Side-chain replacements in a nanobody against a PepSY domain-containing protein

The target is a PepSY domain-containing protein from Methylocystaceae.

Target sequence: MPIATEQLEAIDATLATAAADQAAVSALRQVAPGLTAMRCDKADIQDETPFRTYENCDLFLIDARDHCVKITADPTIATGLVVAPKR

Starting nanobody sequence: QVQLQESGGGLVQPGGSLRLSCAASGFTLGDYEMSWVRQAPGEGREWVSSIDGSDGDTYYDDSVKGRFTIARDNVKNTLYLLMDSLKSDDTAVYYCTTYFPDEYGDYLRFVWGQGTQVTVSS

This is the structural model for those sequences.
């Protein structure tokens, strides 16, 4: 399901000052209930380009519509959200 | 310690073939979804192919269908990518990767190899 503009705005507001921790994951689940939400270590995702960057964390989109998990820049095909620390 | 180590890259002419290998240690490769991903200079990482850990189903990006074959050898704990009909657009560093979700789906660990260079040029 594509991420709606209003949903993106809520995600931005949620992550604006958030750290990449479990509280951020829980908050994302509240504002984006149709998407999976997870966190990931910086080292695992260090070579990927964030979809959005914030003061204390980065947001990545995941496409898991098929049998593989892929990072995507396209919110119309995204199935999930991953937050990672900036450093 | 979980590790992935790629090998088999090299320089090849257009139309040529290569076989890439990815040796896994510290886990049983056949239990997990395994993927090949590639990265050309100055580009983001691009998914190439995957093999499912449960039933061994295979999946390919459209740009490589019919030319590339993913396979695994569970005795040697090794993943392969057989590349035929190579084109200059296939030039990239090729990585094997997997992921380990936690029990509750809150945390995702990706594991990457160091990569092997494939260069297709005349």
């Amino acid at each position: 399901m594509p991420i709606a503009t209003e949903q993106l705005e809520a995600i931005d507001a949620t992550l604006a000052t958030a750290a990449a921790d479990q509280a951020a994951v829980s908050a994302l689940r509240q504002v984006a209930p149709g998407l999976t939400a997870m966190r990931c270590d910086k080292a695992d995702i260090q070579d990927e380009t964030p979809f959005r960057t914030y003061e204390n964390c980065d947001l990545f989109l995941i496409d898991a519509r098929d049998h593989c998990v892929k990072i995507t820049a396209d919110p119309t095909i995204a199935t999930g959200l991953v937050v990672a620390p900036k450093r | 310690q979980v590790q992935l180590q790629e090998s088999g890259g090299g320089l090849v002419q257009p139309g040529g073939s290569l076989r890439l290998s990815c040796a896994a240690s510290g886990f049983t490769l056949g239990d997990y979804e395994m993927s090949w991903v590639r990265q050309a200079p100055g580009e983001g990482r691009e998914w190439v192919s995957s093999i499912d850990g449960s039933d061994g189903d295979t999946y390919y990006d459209d740009s490589v269908k019919g030319r590339f074959t993913i396979a695994r050898d569970n005795v040697k704990n090794t993943l392969y990518l057989l590349m035929d009909s190579l084109k200059s657009d296939d030039t990239a560093v090729y990585y094997c990767t997997t992921y380990f979700p936690d029990e509750y789906g809150d945390y995702l660990r990706f594991v990457w190899g160091q990569g092997t260079q494939v260069t297709v040029s005349s």

All structures and effects on binding described here are computed, and none has been tested experimentally.

For the binder in complex with the target, p.Tyr107Gly is predicted to be a strongly affinity-reducing change. Tyr107, in the binder's CDR3, lies against target Arg39, Cys40 and Asp41 and hydrogen-bonds to Asp41. With glycine there is no reliable model of the complex, probably because the packing surface is gone and the loop is more flexible. The starting design remains the parent sequence.

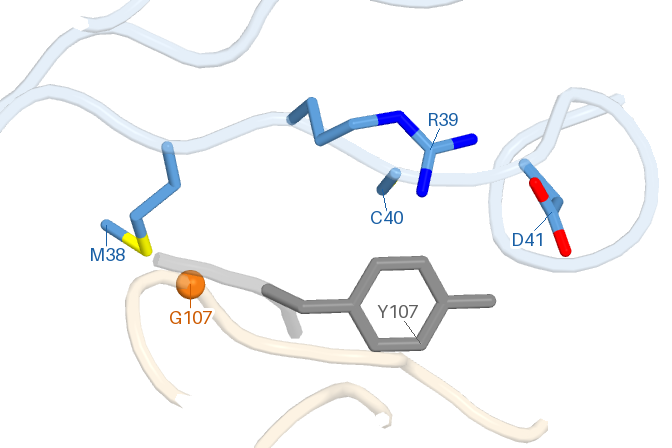
The p.Tyr107Gly replacement, with the old side chain in gray, the new residue in orange and target Met38, Arg39, Cys40 and Asp41 in blue. Dashes in these pictures mark polar contacts in a single prediction; the discussion ignores those that don't recur across predictions.

Predicted binding by the p.Asp106Arg variant trails far behind that of the parent sequence. Asp106 in CDR3 forms a salt bridge with target Arg29, touches and hydrogen-bonds to target Gln22, and pairs its backbone with that of target Arg39. The variant cannot be placed with confidence, but a positive charge facing Arg29 would plausibly turn attraction into repulsion.

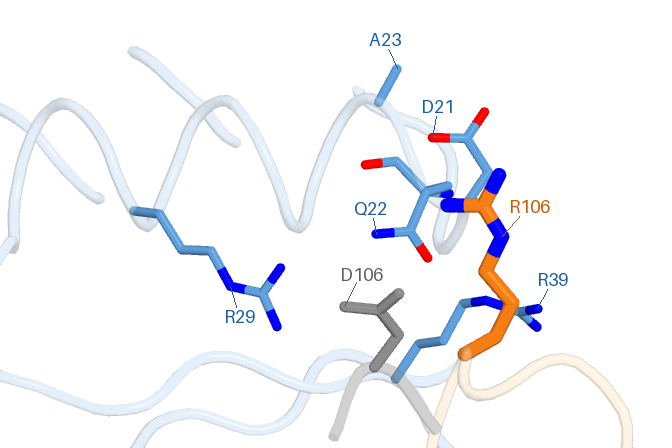
The p.Asp106Arg variant laid onto the parent pose, near target Gln22, Arg29 and Arg39.

Introducing p.Tyr107Arg into the binder lowers its predicted affinity. Arginine could in principle pair with target Asp41, yet no dependable binding mode emerges. A flexible, charged chain seems a poor substitute for a flat ring here, particularly next to the positive charge of target Arg39.

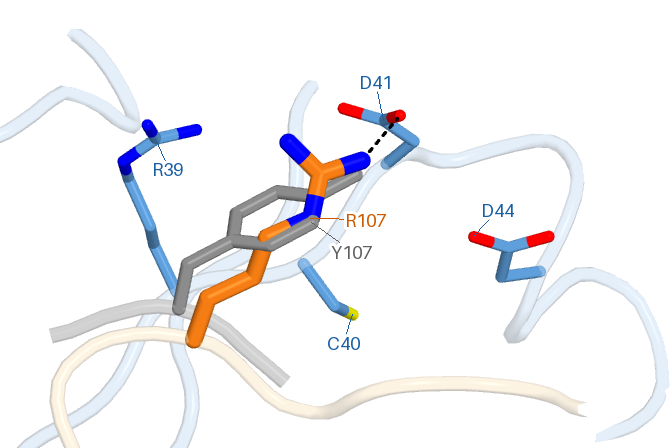
The p.Tyr107Arg replacement beside target Arg39, Cys40, Asp41 and Asp44.

With p.Asp57Lys, the binder is predicted to hold the target about as tightly as before. Neither residue at this CDR2 position makes a persistent contact, which probably explains why the charge reversal is tolerated. Binder Tyr59 loses its packing against target His67 at no evident cost. The replacement is not carried forward.

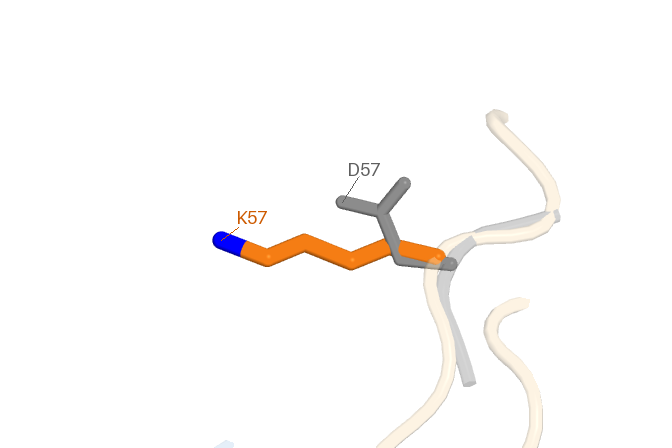
The p.Asp57Lys replacement, with no target residue close enough to be drawn.

Incorporating p.Leu108Gln is expected to reduce affinity sharply. Leu108 in CDR3 rests on target Met38, and its backbone hydrogen-bonds to that of target Arg39. Glutamine leaves the pose uncertain. Its polar amide presumably suits the methionine poorly, and losing that hydrophobic support may also loosen the backbone pairing.

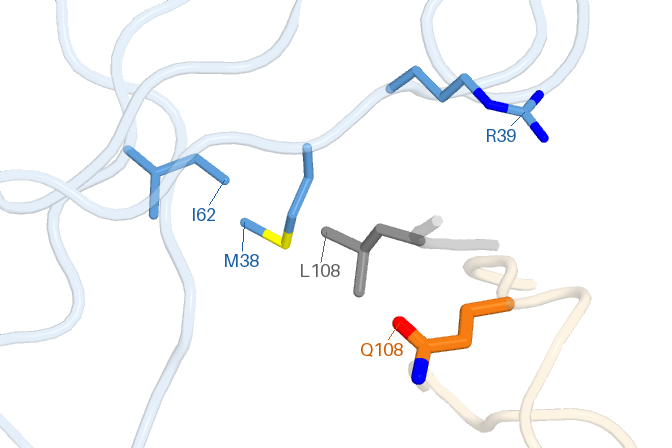
The p.Leu108Gln variant superimposed on the parent pose, with target Met38, Arg39 and Ile62.

In the modeled complex, p.Tyr99Phe is an essentially affinity-neutral change. Tyr99 in CDR3 contacts target Val69, while phenylalanine also reaches target Lys70 and Ile71. The binder shifts, gaining hydrogen bonds from its Arg45 to the target's Ala43 backbone and from its Ser54 to target Asp66, but its Glu33 lets go of target Cys68. Gains and losses appear to cancel, and the parent keeps Tyr99.

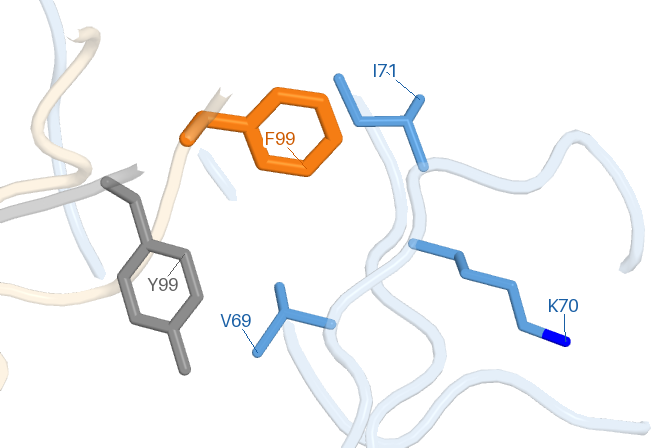
The p.Tyr99Phe replacement next to target Val69, Lys70 and Ile71.

Computed binding by the p.Tyr107Ala variant falls far short of the parent's. A methyl group cannot span target Arg39, Cys40 and Asp41 as the ring does, and no trustworthy pose results. Since alanine lacks glycine's unusual flexibility, the missing ring is the likelier cause of both losses.

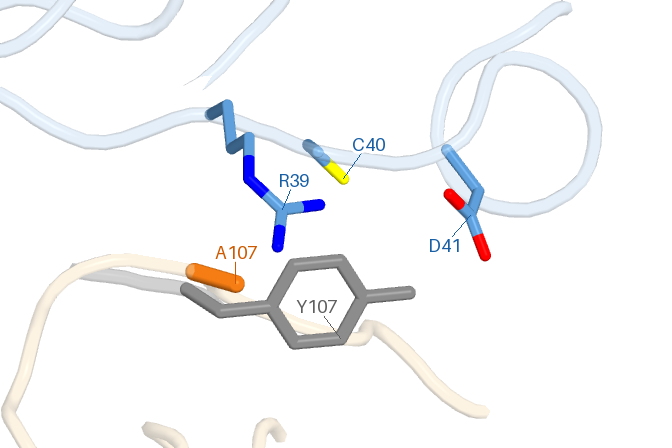
The p.Tyr107Ala replacement with target Arg39, Cys40 and Asp41.

Introducing p.Tyr107Trp lowers the binder's modeled affinity. Tryptophan keeps an aromatic face to offer target Arg39, Cys40 and Asp41, but the complex is too uncertain to assign contacts. Aromatic character alone is apparently insufficient, and the larger indole may fit this surface poorly.

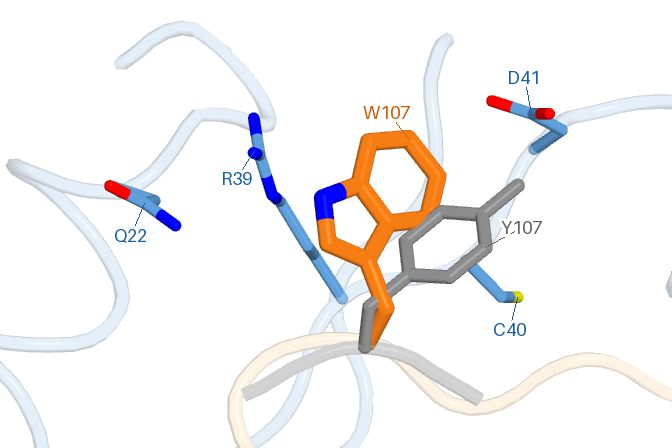
The p.Tyr107Trp replacement near target Gln22, Arg39, Cys40 and Asp41.

With p.Asp106Ile, the binder is predicted to bind less tightly, and its position on the target becomes unclear. An isoleucine side chain can neither form a salt bridge with target Arg29 nor hydrogen-bond to target Gln22. Together with the arginine variant, this suggests that losing the carboxylate is costly and reversing its charge more so.

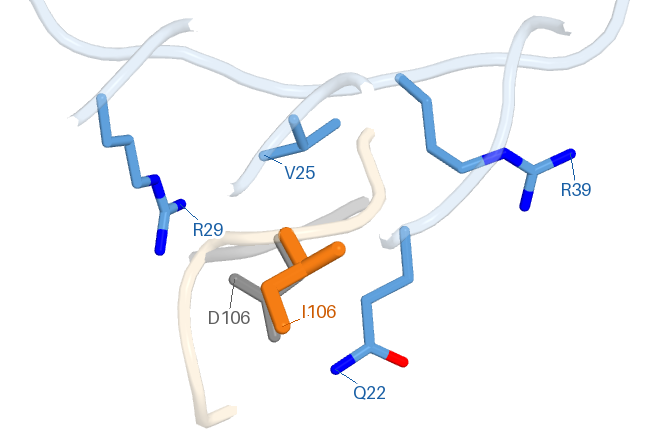
The p.Asp106Ile replacement among target Gln22, Val25, Arg29 and Arg39.

Incorporating p.Tyr107Pro is expected to reduce affinity greatly, and the variant has no well-defined pose. Proline removes the aromatic packing on target Arg39, Cys40 and Asp41. It also constrains the loop between binder Asp106 and Leu108, which may disturb their backbone hydrogen bonds to target Arg39.

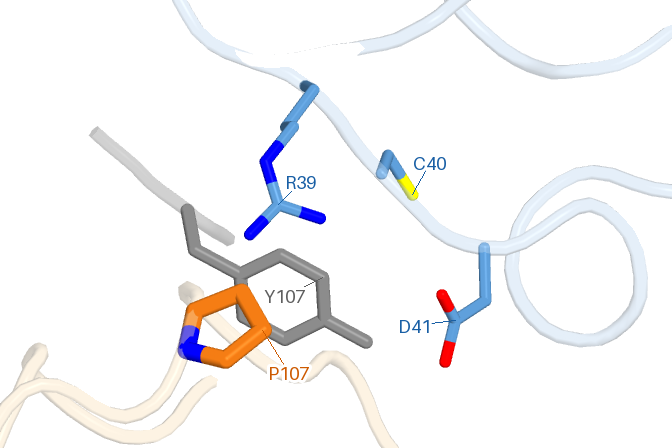
The p.Tyr107Pro variant laid onto the parent pose, beside target Arg39, Cys40 and Asp41.

For the bound nanobody, p.Tyr107Phe is predicted to be an affinity-enhancing change. The ring still covers target Arg39, Cys40 and Asp41, although the hydrogen bond to Asp41 is lost, so the six-membered ring seems to matter more than the hydroxyl. The pose also moves. Binder Asp52 gains a salt bridge with target Lys70, binder Arg45 trades target Glu48 for Gln46 and the Ala43 backbone, and binder Glu33 leaves target Cys68. The benefit may come from this rearrangement. The variant becomes the parent sequence.

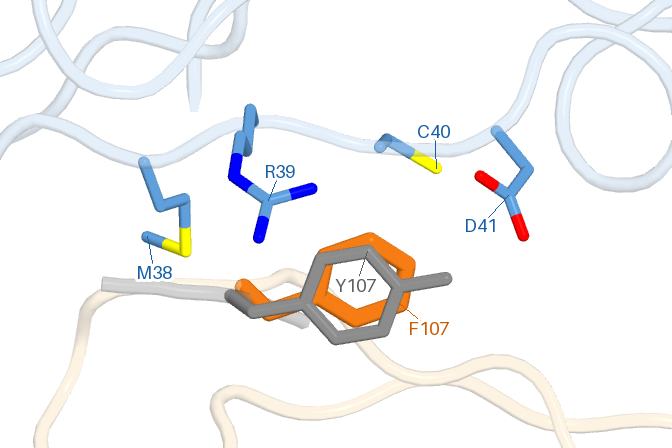
The p.Tyr107Phe replacement with target Met38, Arg39, Cys40 and Asp41.

Predicted binding by the p.Gly53Ile variant trails that of the new parent. Gly53 in CDR2 only grazes target Cys68, and isoleucine finds no lasting contact of its own. The binder moves, restoring some earlier packing but breaking the salt bridge between its Asp52 and target Lys70. A branched side chain may be hard to accommodate in this loop, and glycine stays.

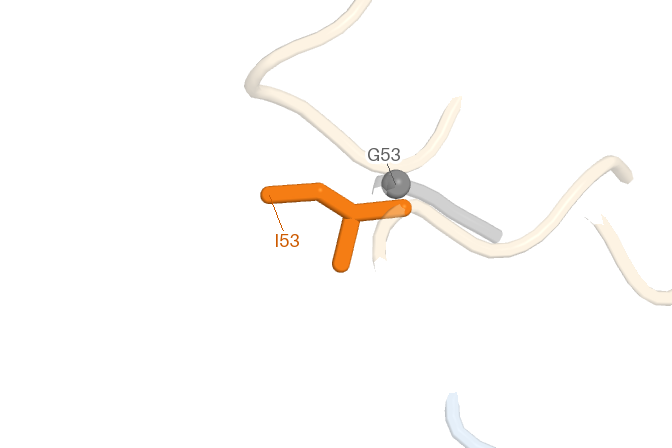
The p.Gly53Ile replacement, with the parent binder laid onto the new pose and no target residue near enough to be drawn.

Introducing p.Glu33Asn + p.Tyr99Glu + p.Phe107Tyr leaves predicted affinity about where it is. In CDR1, Glu33 lies against target Lys70, whereas Asn33 contacts target Cys68 and hydrogen-bonds to the backbone of target His67. Binder Glu99 touches target Val69 and bonds to its backbone, but gives up the tyrosine's contacts with target Lys70 and Ile71. Binder Tyr107 regains its hydrogen bond to target Asp41, while the shifted pose costs binder Asp52 its salt bridge. A neutral sum can hide opposing effects, and the combination is not kept.

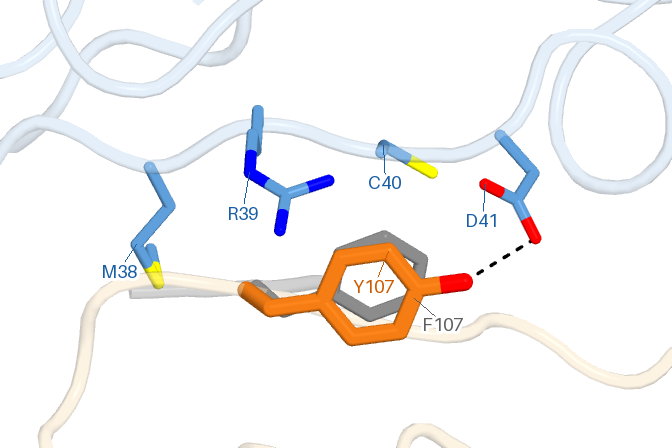
The p.Phe107Tyr replacement beside target Met38, Arg39, Cys40 and Asp41.

With p.Glu33Asn alone, the binder is predicted to bind more tightly. The glutamate's packing against target Lys70 gives way to only glancing contact with target Cys68, Val69 and Lys70, so the contacts do not explain the gain. A shorter, neutral side chain may simply be easier to bury. Asn33 joins Phe107 in the parent sequence.

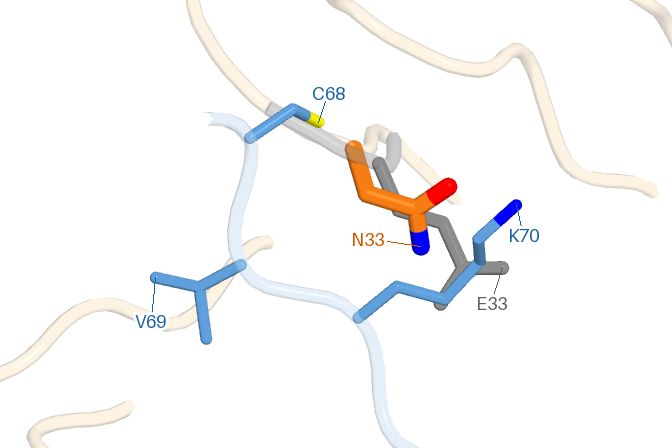
The p.Glu33Asn replacement near target Cys68, Val69 and Lys70.

Incorporating p.Gly105Leu + p.Phe107Pro + p.Leu108Phe is expected to reduce affinity severely. In the parent's CDR3, the Gly105 backbone hydrogen-bonds to target Arg29, Phe107 covers target Arg39 through Asp41, and Leu108 sits against target Met38 and Val82. The variant yields no credible pose. Proline at 107 is damaging by itself in the starting design and could account for this, so the other two replacements cannot be judged. None is retained.

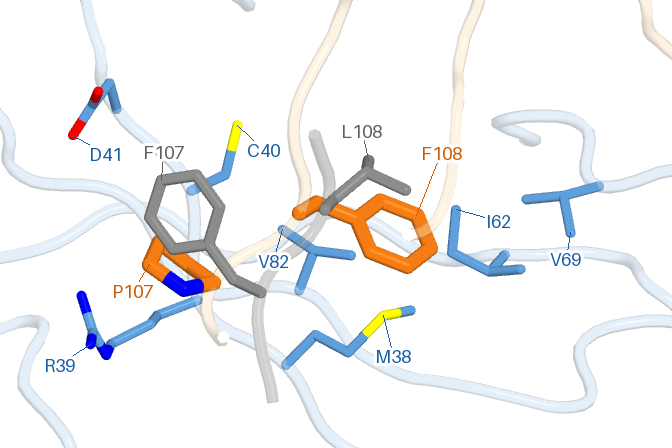
The p.Phe107Pro and p.Leu108Phe replacements laid onto the parent pose, with target residues including Met38, Arg39, Asp41 and Val82.

In the modeled complex, p.Pro101Ile is a strongly affinity-reducing change. Pro101 in CDR3 touches target Met38 and Val69, while isoleucine keeps only Met38. As the pose shifts, binder Phe110 picks up target Val69 and Ile71, but binder Arg45 loses target Ala43 and Gln46, and binder Tyr99 loses target Lys70. Proline's rigidity may support the pose this particular parent adopts, and the parent is unchanged.

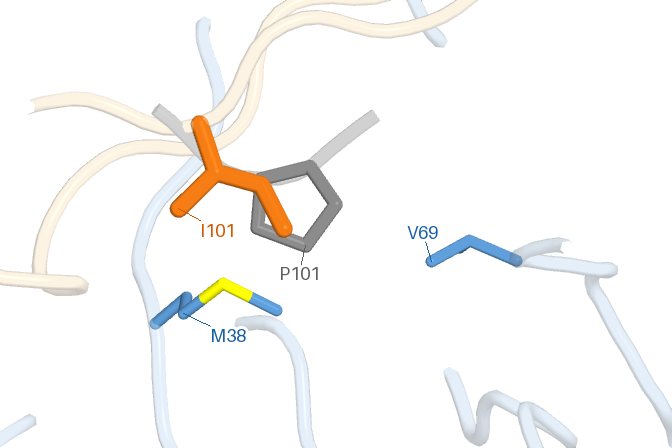
The p.Pro101Ile replacement next to target Met38 and Val69.

Computed binding by the p.Asp52Ile variant lags far behind the parent's. Asp52 in CDR2 sits close to the like charge of target Asp66 but forms a salt bridge with target Lys70. Isoleucine merely leans on that lysine. In this setting, the salt bridge seems to be worth more than relief from the repulsion, and the variant is set aside.

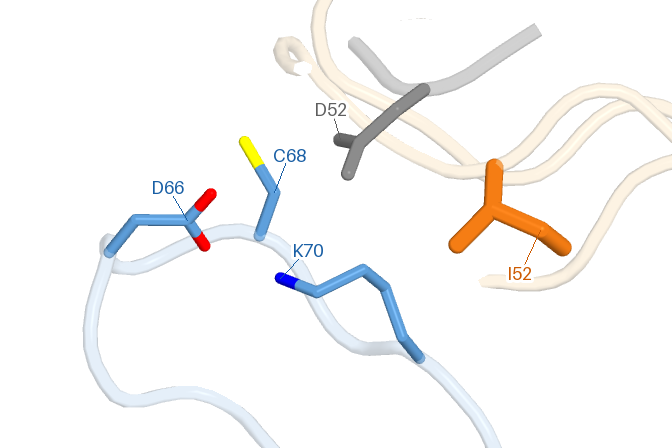
The p.Asp52Ile replacement among target Asp66, Cys68 and Lys70.

Introducing p.Ser54Asn + p.Tyr99His + p.Phe110Ile greatly lowers predicted affinity. In CDR2, Asn54 loses the serine's hydrogen bond to target Asp66. In CDR3, His99 keeps target Val69 but not Lys70 or Ile71, and Ile110 makes a backbone hydrogen bond to target Asp44 without the phenylalanine's packing on target Cys40, Asp44 and Ile45. The pose shifts as well. Shrinking two aromatic side chains plausibly thins the interface, though no single replacement can be blamed, and none is carried forward.

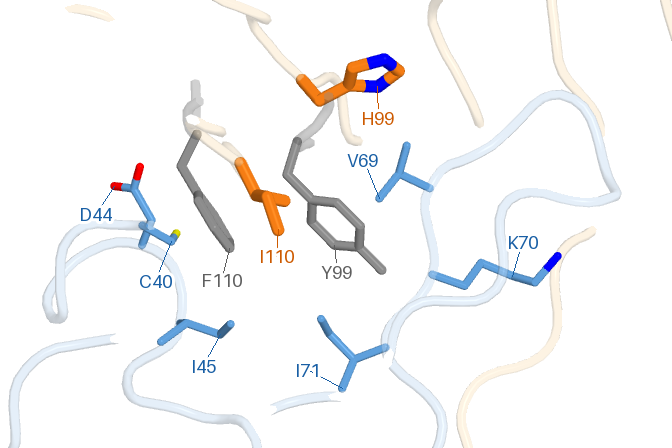
The p.Tyr99His and p.Phe110Ile replacements with target Cys40, Asp44, Ile45, Val69, Lys70 and Ile71.

With p.Asp52Ile + p.Pro101Ile + p.Phe107Tyr, the binder is predicted to bind more tightly than the parent, even though each isoleucine alone is very costly. Binder position 52 gives up its salt bridge with target Lys70, and the isoleucine now rests on target Cys68, a suitably nonpolar partner. Binder Ile101 keeps target Met38 but not Val69, and binder Tyr107 exchanges packing on target Cys40 for a hydrogen bond to target Asp41. In the shifted pose, binder Asn33 also settles against Cys68 and bonds to the backbone of target His67, while binder Arg45 returns to target Glu48. The replacements appear to favor a different seating of the nanobody together, so the credit belongs to the combination, which is kept.

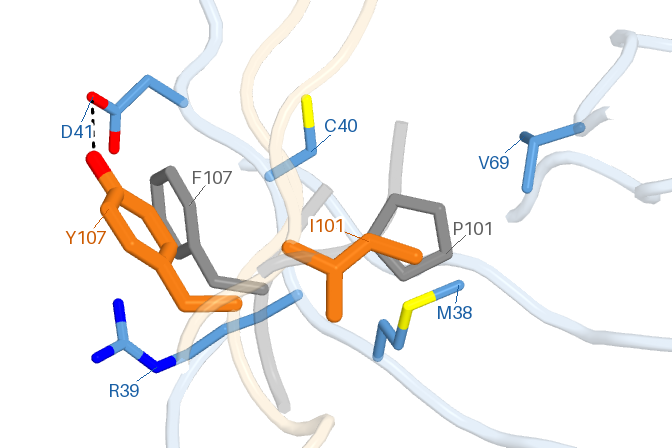
The p.Pro101Ile and p.Phe107Tyr replacements with target Met38, Arg39, Cys40, Asp41 and Val69.

This variant ranks best overall, with a confidently modeled interface and far better predicted binding than the starting design. Because position 107 is tyrosine again, the net change is p.Glu33Asn + p.Asp52Ile + p.Pro101Ile.

Final nanobody sequence: QVQLQESGGGLVQPGGSLRLSCAASGFTLGDYNMSWVRQAPGEGREWVSSIIGSDGDTYYDDSVKGRFTIARDNVKNTLYLLMDSLKSDDTAVYYCTTYFIDEYGDYLRFVWGQGTQVTVSS

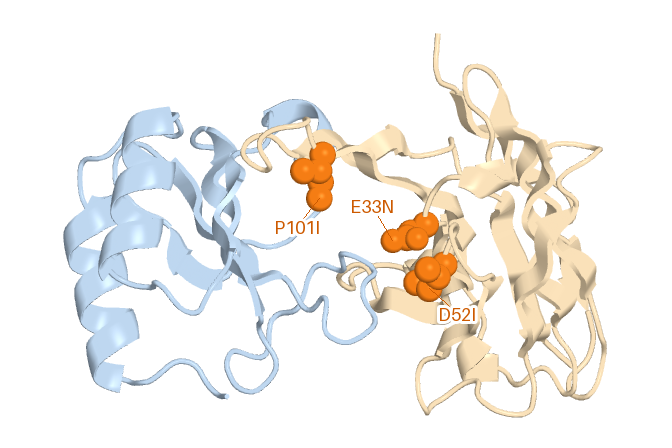
The whole final complex, with the target in pale blue, the binder in pale orange and the side chains that differ from the start as orange spheres.

The predictions favor a binder whose CDR3 runs along target Met38 to Asp41 and pairs its backbone with target Arg39. This calls for aspartate at binder position 106, facing target Arg29 and Gln22, a six-membered aromatic ring at 107, and hydrophobic leucine at 108 against target Met38 and Val82. Either phenylalanine or tyrosine can serve at 107. The best model also retains aromatic binder residues Tyr99 and Phe110 around target Val69. On the target's acidic stretch, binder Arg109 forms salt bridges with Asp41 and Asp44, framework Arg45 pairs with Asp47, and framework Trp112 bonds to the Asp44 backbone, although no variant tests these three binder positions.

Around target Cys68, the predictions favor neutral asparagine at binder position 33. They favor isoleucine at 52 and 101 when both come with Tyr107, whereas with Phe107 neither Asp52 nor Pro101 tolerates that replacement alone. They disfavor a positive or hydrophobic residue at 106, a tiny, charged or oversized residue or proline at 107, a polar one at 108, and branched bulk at 53. Because the modeled binder can sit on this target in more than one way, a replacement is best judged together with the residues that accompany it.